Changing a nanobody against a rotifer glutaredoxin-domain protein

The target is a glutaredoxin domain-containing protein from bdelloid rotifers, possibly one domain of a longer chain. Its site combines helix, strand and loop surfaces.

Target sequence: MSGSTKNFVNNKVSARRIMVFGKSKDPDSHQVKQILEQYLLPKDSYEWIDIETRQDCKQMENYFRTLCFTDRRQTPYIFIDQLYFGSLFELNLSHKDGSLKNVLLK

Starting nanobody: QVQLVESGGGSVQAGGSLRLSCAASGQTSSILSVGWFRQAPGKEREGVAALFISYGSLYYADSVKGRFTVSLDNAKNTVYLQMNSLKPEDTALYYCAAVVRDRDSSGKKIIRMYWGQGTQVTVSA

Structure prediction before any mutation:
């Protein structure tokens, strides 16, 4: 696993309050993007990165599993305030119960 | 900076129990998440269990669900992994790891992972 891949991920997670790594062909990634767009997040606090066509996609996914302490192999990977939040299931659950607003708009 | 020291590894028979400890020191208030990885010889290191501090949420790998429990003692800055109903396939070097809000050499805020040295768990049939 290349040091530049780890540095890229760490820098992005640290620079954006809400950082999402997803794949354009992944329905779950698309749905997360649609949910987040409803909250009108500040442009400087939210970023969505498509990793699907990156040369280091596989290395990046390996690092996500390490960074998130997980065997989970599904995109997207959602980080909020530098902490792994989850994927579609966790985001949608908090969206439906109304608690996501408080997490995103603190 | 954060230092992590594991203890509690050893040898047990299948069906037995062990409790691993990971004592954290240094700037422990900056820890975002903490947990356990394991690596068997010739295999990739894999996540086992974790605690995500701000959300209070837990993660367990499917292979350990119902058998392993991760917990935190804030007063002692210590993370535990209680391992019950151990199987030979649980044999591995177990690492404590933490994701921390840190700073790089230029003082810029960055997340960083810190690792312990590992503690061996051996489960005989």
């Amino acid at each position: 696993m290349s040091g530049s891949t780890k540095n890229f991920v760490n820098n992005k997670v640290s620079a954006r309050r809400i950082m999402v790594f997803g794949k354009s062909k992944d329905p779950d990634s698309h749905q997360v993007k649609q949910i987040l767009e409803q909250y009108l997040l500040p442009k400087d606090s939210y970023e969505w990165i498509d990793i699907e066509t990156r040369q280091d996609c596989k290395q990046m996914e390996n690092y996500f599993r390490t960074l998130c302490f997980t065997d989970r192999r599904q995109t997207p990977y959602i980080f909020i305030d530098q902490l792994y939040f989850g994927s579609l299931f966790e985001l949608n659950l908090s969206h439906k119960d109304g608690s996501l607003k408080n997490v995103l708009l603190k | 900076q954060v230092q992590l020291v594991e203890s509690g590894g050893g040898s047990v028979q299948a069906g037995g129990s062990l409790r691993l400890s990971c004592a954290a020191s240094g700037q422990t208030s900056s820890i975002l998440s903490v947990g356990w990885f394991r690596q068997a010889p010739g295999k990739e290191r894999e996540g086992v269990a974790a605690l995500f501090i701000s959300y209070g949420s837990l993660y367990y790998a499917d292979s350990v669900k119902g058998r392993f429990t991760v917990s935190l003692d804030n007063a002692k800055n210590t993370v535990y992994l209680q391992m019950n109903s151990l199987k030979p396939e649980d044999t591995a070097l177990y690492y404590c790891a933490a994701v921390v809000r840190d700073r790089d050499s230029s003082g810029k805020k960055i997340i960083r992972m810190y690792w312990g040295q590992g503690t061996q768990v051996t489960v005989s049939a």

Numbering runs sequentially along each chain and follows no antibody scheme. At the start, the binder surrounds target F69, with CDR2 reaching target L83, Y84 and F85, and CDR3 reaching target N10, V13 and Q82. All structures and binding effects here are computed, not measured in a laboratory.

Each variant is compared with the template, the leading design at that point, and replaces it only if predicted to bind better. Changes always refer to binder residues.

1. We look at A50V in CDR2, where alanine rests against target F69. The prediction is reduced binding. Valine still meets F69, but binder F52 loses target F69 and L83, and binder Y59 loses its hydrogen bond to target D71. The branched side chain probably crowds its neighbors.

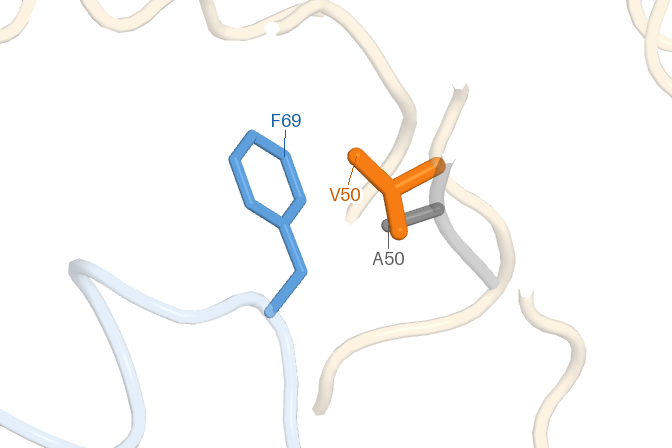
A50V beside target F69, with the old side chain gray, the new one orange and target residues blue. Each close-up shows one of several predicted models, with close polar atoms joined by dashes; only those that persist from model to model count as bonds in the text.

2. G35 in CDR1 only grazes target F69. Were the binder to take on G35N, the predicted result would be a large loss of binding. No reliable complex emerges, so new contacts are unknown. There may be no room for asparagine.

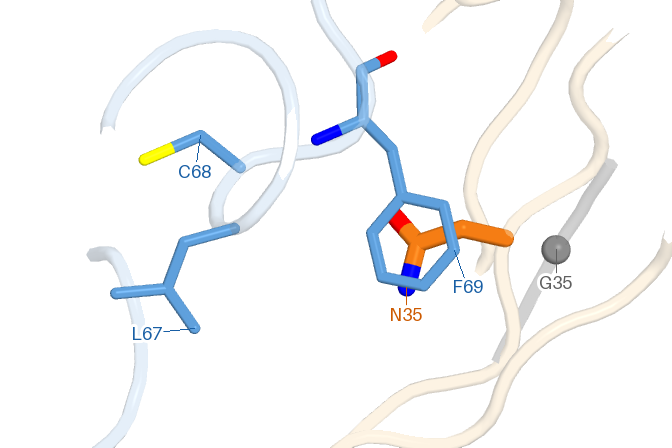
G35N laid onto the template's pose, near target L67, C68 and F69.

3. F52 in CDR2 lies against target F69, L83 and Y84. The F52R variant is predicted to bind on par with the template, which stays. Arginine gives up those contacts but hydrogen-bonds to the F69 backbone, while binder S33 and S54 pick up F69 and L83, respectively. Gains and losses seem to cancel.

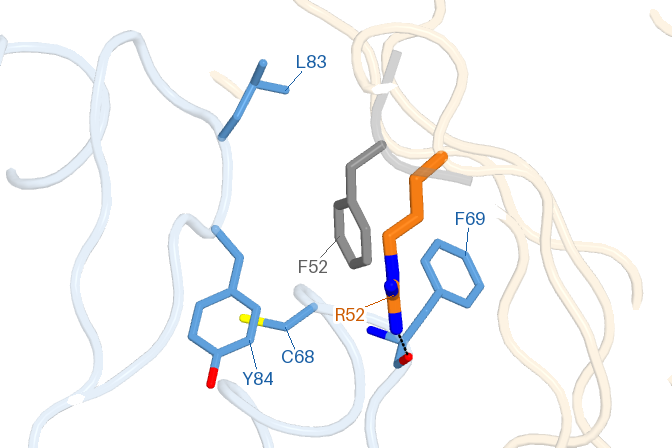
F52R with target C68, F69, L83 and Y84.

4. If G35A adds a methyl group at the glycine skirting target F69, binding is expected to fall sharply. Again the placement is uncertain. With even alanine disfavored, this position may need glycine's small size or backbone freedom.

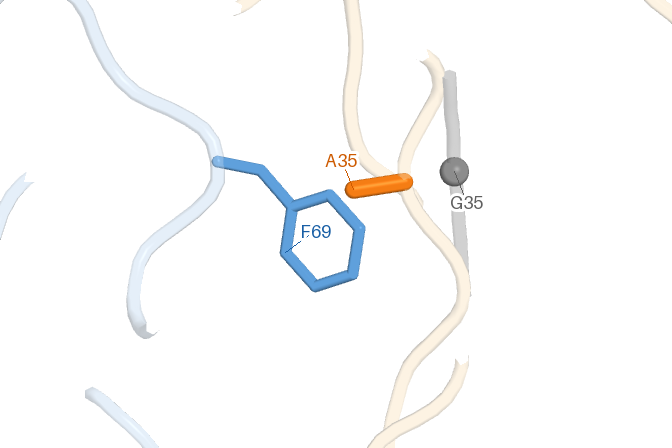
G35A laid onto the template's pose, beside target F69.

5. Next comes S57R, at a CDR2 serine with no consistent target contact. The prediction is enhanced binding. Arginine hydrogen-bonds to the backbone of target Y84 and F85 and lies against E90, while binder E44 gains a salt bridge to target R65. Length and positive charge plausibly suit this strand and its acidic neighbor. S57R joins the template.

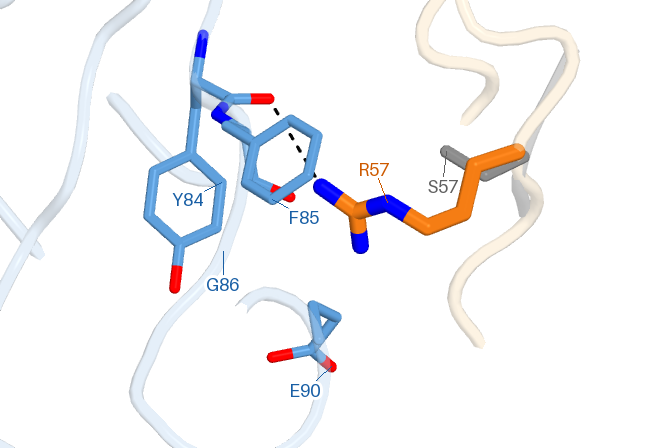
S57R with target Y84, F85, G86 and E90.

6. Were G35W to put tryptophan where glycine brushes target F69, the modelled result would be much weaker binding. The complex cannot be placed with confidence. Small, polar and aromatic replacements now all point to a need for glycine.

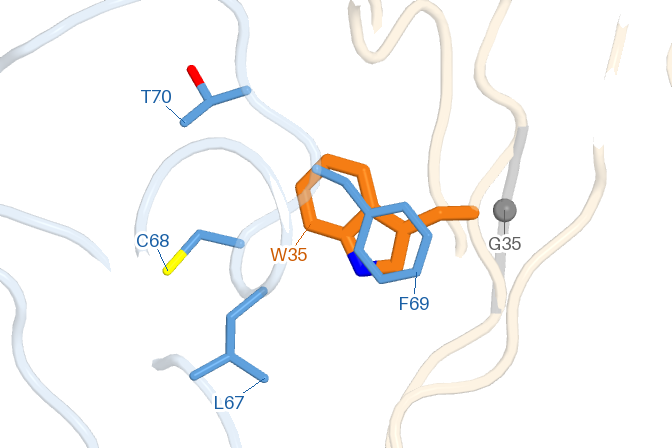
G35W laid onto the template's pose, near target L67, C68, F69 and T70.

7. K109 in CDR3 makes only glancing contact with target S14. The K109H variant's predicted binding is weaker than the template's. Histidine is equally peripheral, yet binder L32 loses target L83 and binder Y59 loses a hydrogen bond to target D71. Local contacts do not explain this.

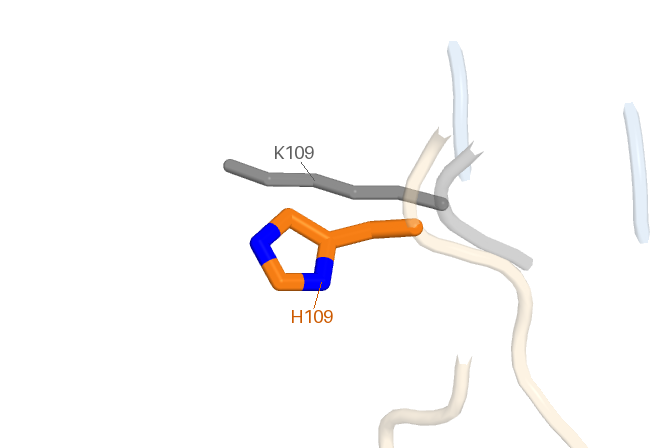
Close-up of K109H, with no target residue near enough to draw.

8. F52 now touches target C68, F69, L83 and Y84. If F52Y is applied, predicted binding goes up. Tyrosine keeps L83 and Y84 and hydrogen-bonds to the C68 backbone. Binder Y55 gains a hydrogen bond to the target L83 backbone, though the E44 salt bridge disappears. The hydroxyl likely adds a polar anchor while preserving the ring's fit. F52Y is carried forward.

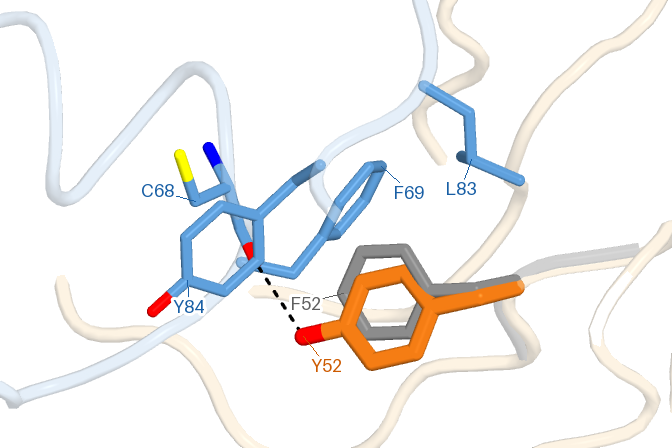
F52Y with target C68, F69, L83 and Y84.

9. We try A50E, replacing the alanine against target F69. The forecast is greatly reduced binding, and no dependable pose is found. Like valine, glutamate is probably too large, and it also brings charge to a nonpolar spot.

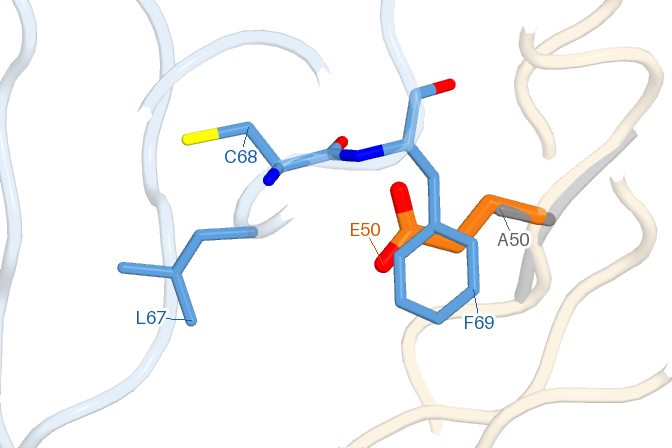
A50E laid onto the template's pose, near target L67, C68 and F69.

10. V34 in CDR1 sits at the fringe of target F69. Were the binder to take on V34I, binding is predicted to stay about level. Isoleucine remains marginal, apparently adding nothing useful, and is not kept.

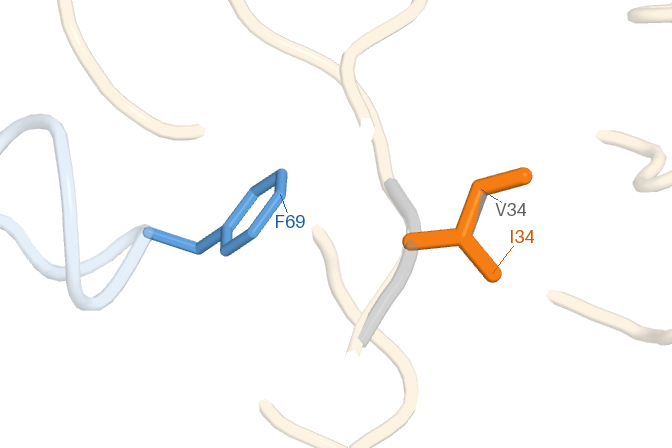
V34I beside target F69.

11. This variant pairs R57T with R101P in CDR3. R57 hydrogen-bonds to the target F85 backbone, and R101 to target Q82 and the D81 backbone. Its computed binding is weaker than the template's. Threonine finds no lasting contact and proline only skims Q82, although binder I110 gains a backbone hydrogen bond there. The lost arginine bonds probably matter, but their shares cannot be separated.

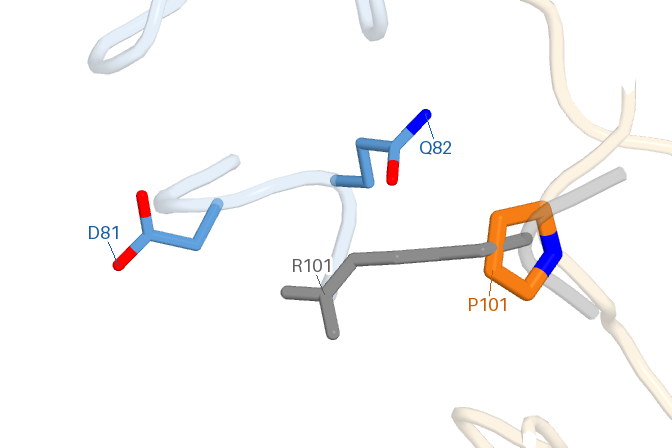
R101P with target D81 and Q82.

12. Y59 in CDR2 contacts target F69 and T70 and hydrogen-bonds to the D71 backbone. If Y59S is applied, predicted binding stays roughly flat. Serine hardly reaches F69, suggesting that the tyrosine's contacts are dispensable. The template keeps Y59.

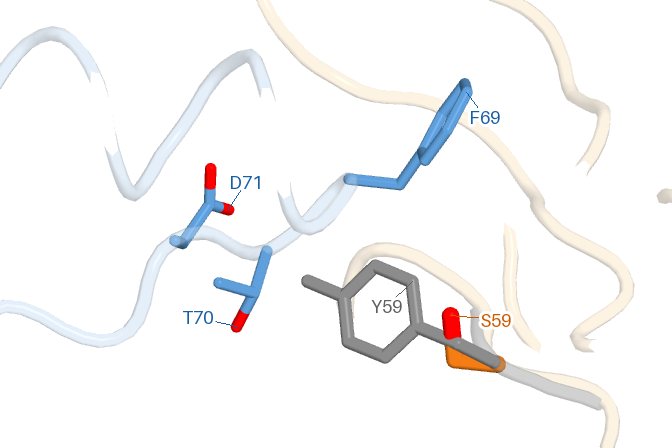
Y59S with target F69, T70 and D71.

13. We test Y59L at that same tyrosine beside target F69, T70 and D71. The prediction is reduced binding. Leucine only brushes C68 and Y84, while binder Y55 loses target F85 and its hydrogen bond to L83. Since serine is tolerated, leucine more likely disturbs its surroundings than suffers from lacking the ring.

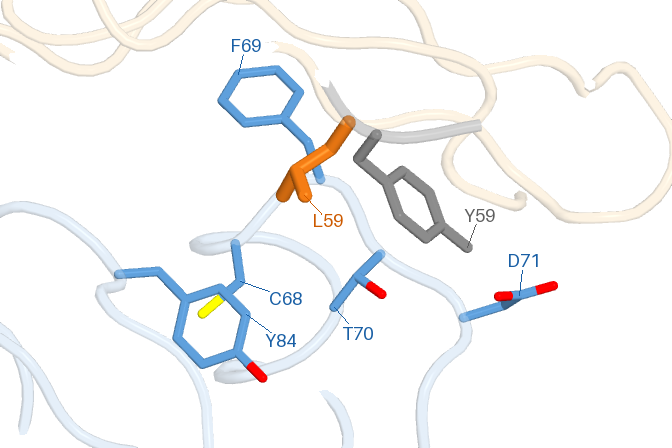
Y59L with target C68, F69, T70, D71 and Y84.

14. Y52 hydrogen-bonds to the target C68 backbone and leans on L83 and Y84. Were the binder to take on Y52R, the expected result would be a loss of binding. Arginine bonds to the C68 and F69 backbone and keeps Y84, but misses L83. Tyrosine seems to combine what phenylalanine and arginine offer separately: an aromatic surface and a hydrogen bond donor.

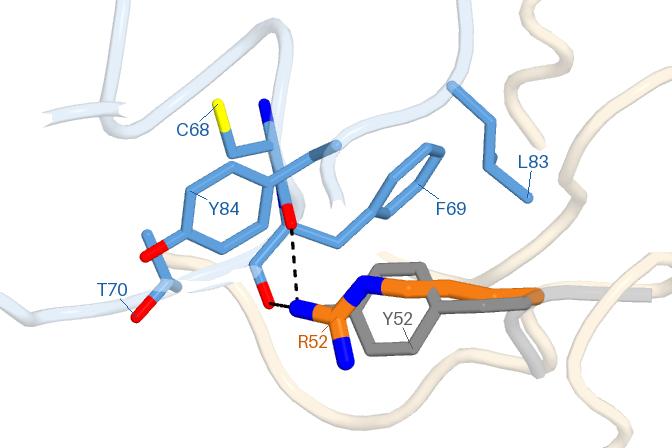
Y52R with target C68, F69, T70, L83 and Y84.

15. Here K109T accompanies I111N in CDR3. K109 grazes target S14, while I111 nestles among target N10, V13, L67 and Q82 and makes a backbone hydrogen bond to S14. This variant is predicted to bind far more weakly than the template. Both new residues hydrogen-bond to Q82, but the isoleucine's contacts vanish. Lost nonpolar packing is a plausible cause, though neither change is tested alone.

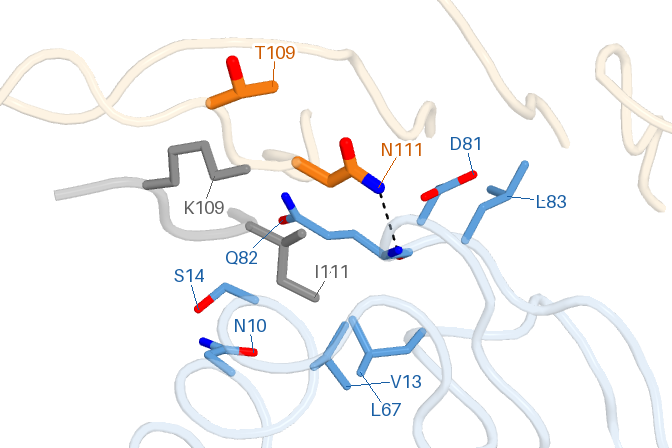
I111N and K109T with target N10, V13, S14, L67, D81, Q82 and L83.

16. L32 in CDR1 lies against target Q82 and L83. If L32W is applied, modelled binding drops steeply. Tryptophan touches the same residues, but binder Y52 loses L83, and binder Y55 and R101 lose hydrogen bonds to the target backbone. The larger ring probably displaces these neighbors.

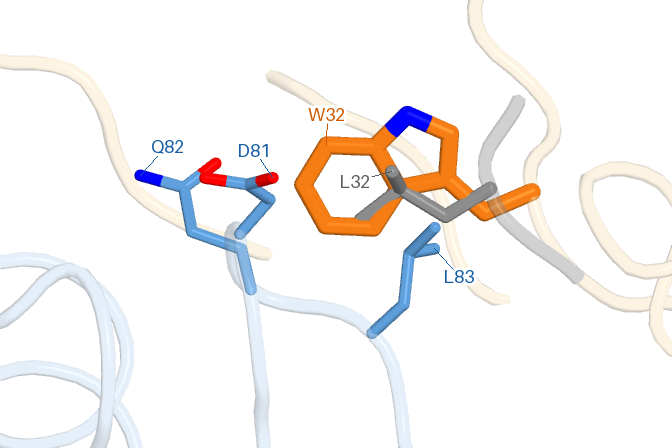
L32W with target D81, Q82 and L83.

17. We combine Y55W in CDR2 with A97G in CDR3. Y55 contacts target L83 and F85 and hydrogen-bonds to the I80 and L83 backbone, while A97 touches target F69. The prediction is enhanced binding. Tryptophan spreads over I80, L83, F85 and V103 and bonds to the Y84 backbone. Glycine largely withdraws from F69, and binder R45 gains a hydrogen bond to target T66. Broader hydrophobic coverage may help, but the credit belongs to the pair, and both enter the template.

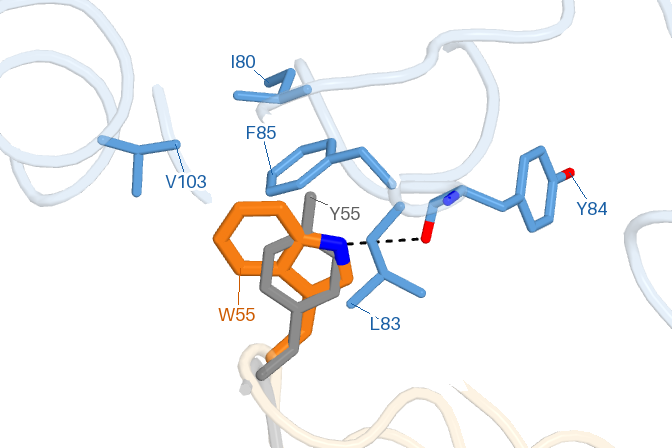
Y55W with target I80, L83, Y84, F85 and V103.

18. W55 covers that hydrophobic patch, and I111 sits among target N10, V13, L67 and Q82. Were the binder to take on W55Q and I111Y together, the predicted result would be a severe loss of binding. No trustworthy arrangement emerges. Glutamine may cover too little or tyrosine may be too bulky, and the variant cannot distinguish these.

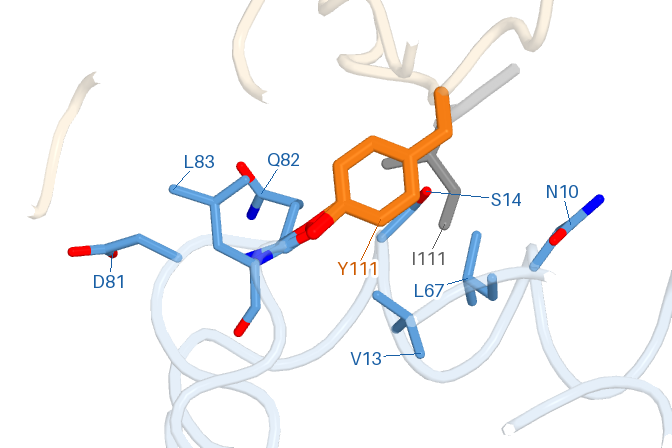
I111Y laid against target N10, V13, S14, L67, D81, Q82 and L83.

19. R57 hydrogen-bonds to the target F85 backbone and reaches E90. The R57Y variant's predicted binding is much weaker than the template's. Tyrosine keeps the F85 bond but loses E90, and binder L32 loses target L83. The backbone bond alone seems insufficient, so arginine's charge or flexible reach may matter.

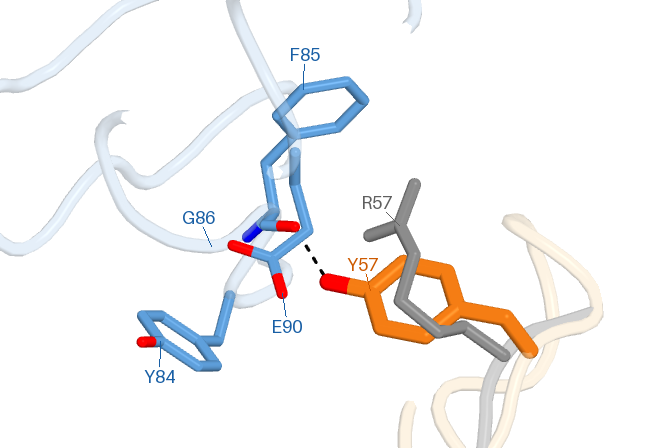
R57Y with target Y84, F85, G86 and E90.

The best design is variant 17, carrying F52Y, Y55W, S57R and A97G. It is predicted to bind far better than the start, with a confidently modelled interface.

Final nanobody: QVQLVESGGGSVQAGGSLRLSCAASGQTSSILSVGWFRQAPGKEREGVAALYISWGRLYYADSVKGRFTVSLDNAKNTVYLQMNSLKPEDTALYYCGAVVRDRDSSGKKIIRMYWGQGTQVTVSA

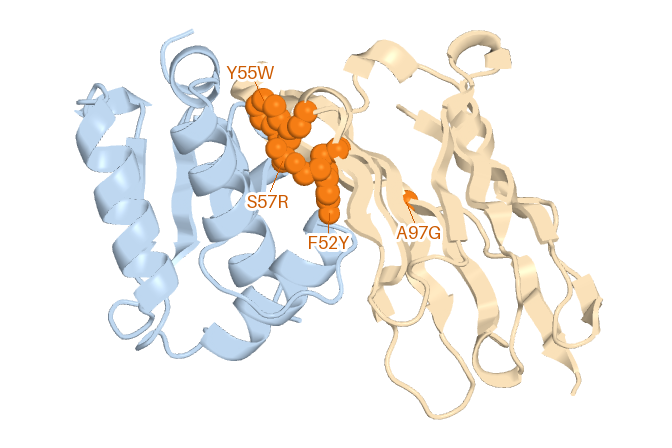
The whole final complex, with the target pale blue, the binder pale orange and side chains that differ from the start as orange spheres.

For this target, the predictions favor a close, largely nonpolar enclosure of F69, supplied by binder F37, A50, V99, M113 and W115, with glycine at 35 and alanine at 50. Along the target's L83 to F85 strand, they favor side chains that both cover surface and hydrogen-bond to the backbone: tyrosine at binder 52, arginine at 57 reaching target E90, and tryptophan at 55, supported only in combination with G97. Paired changes also suggest keeping binder I111 against target V13 and L67, and R101 beside target D81 and Q82.

Binder position 34 accepts isoleucine and 59 accepts serine, without predicted gain. The predictions argue against any side chain at 35, extra bulk at 32 or 50, tyrosine at 57, leucine at 59 and histidine at 109.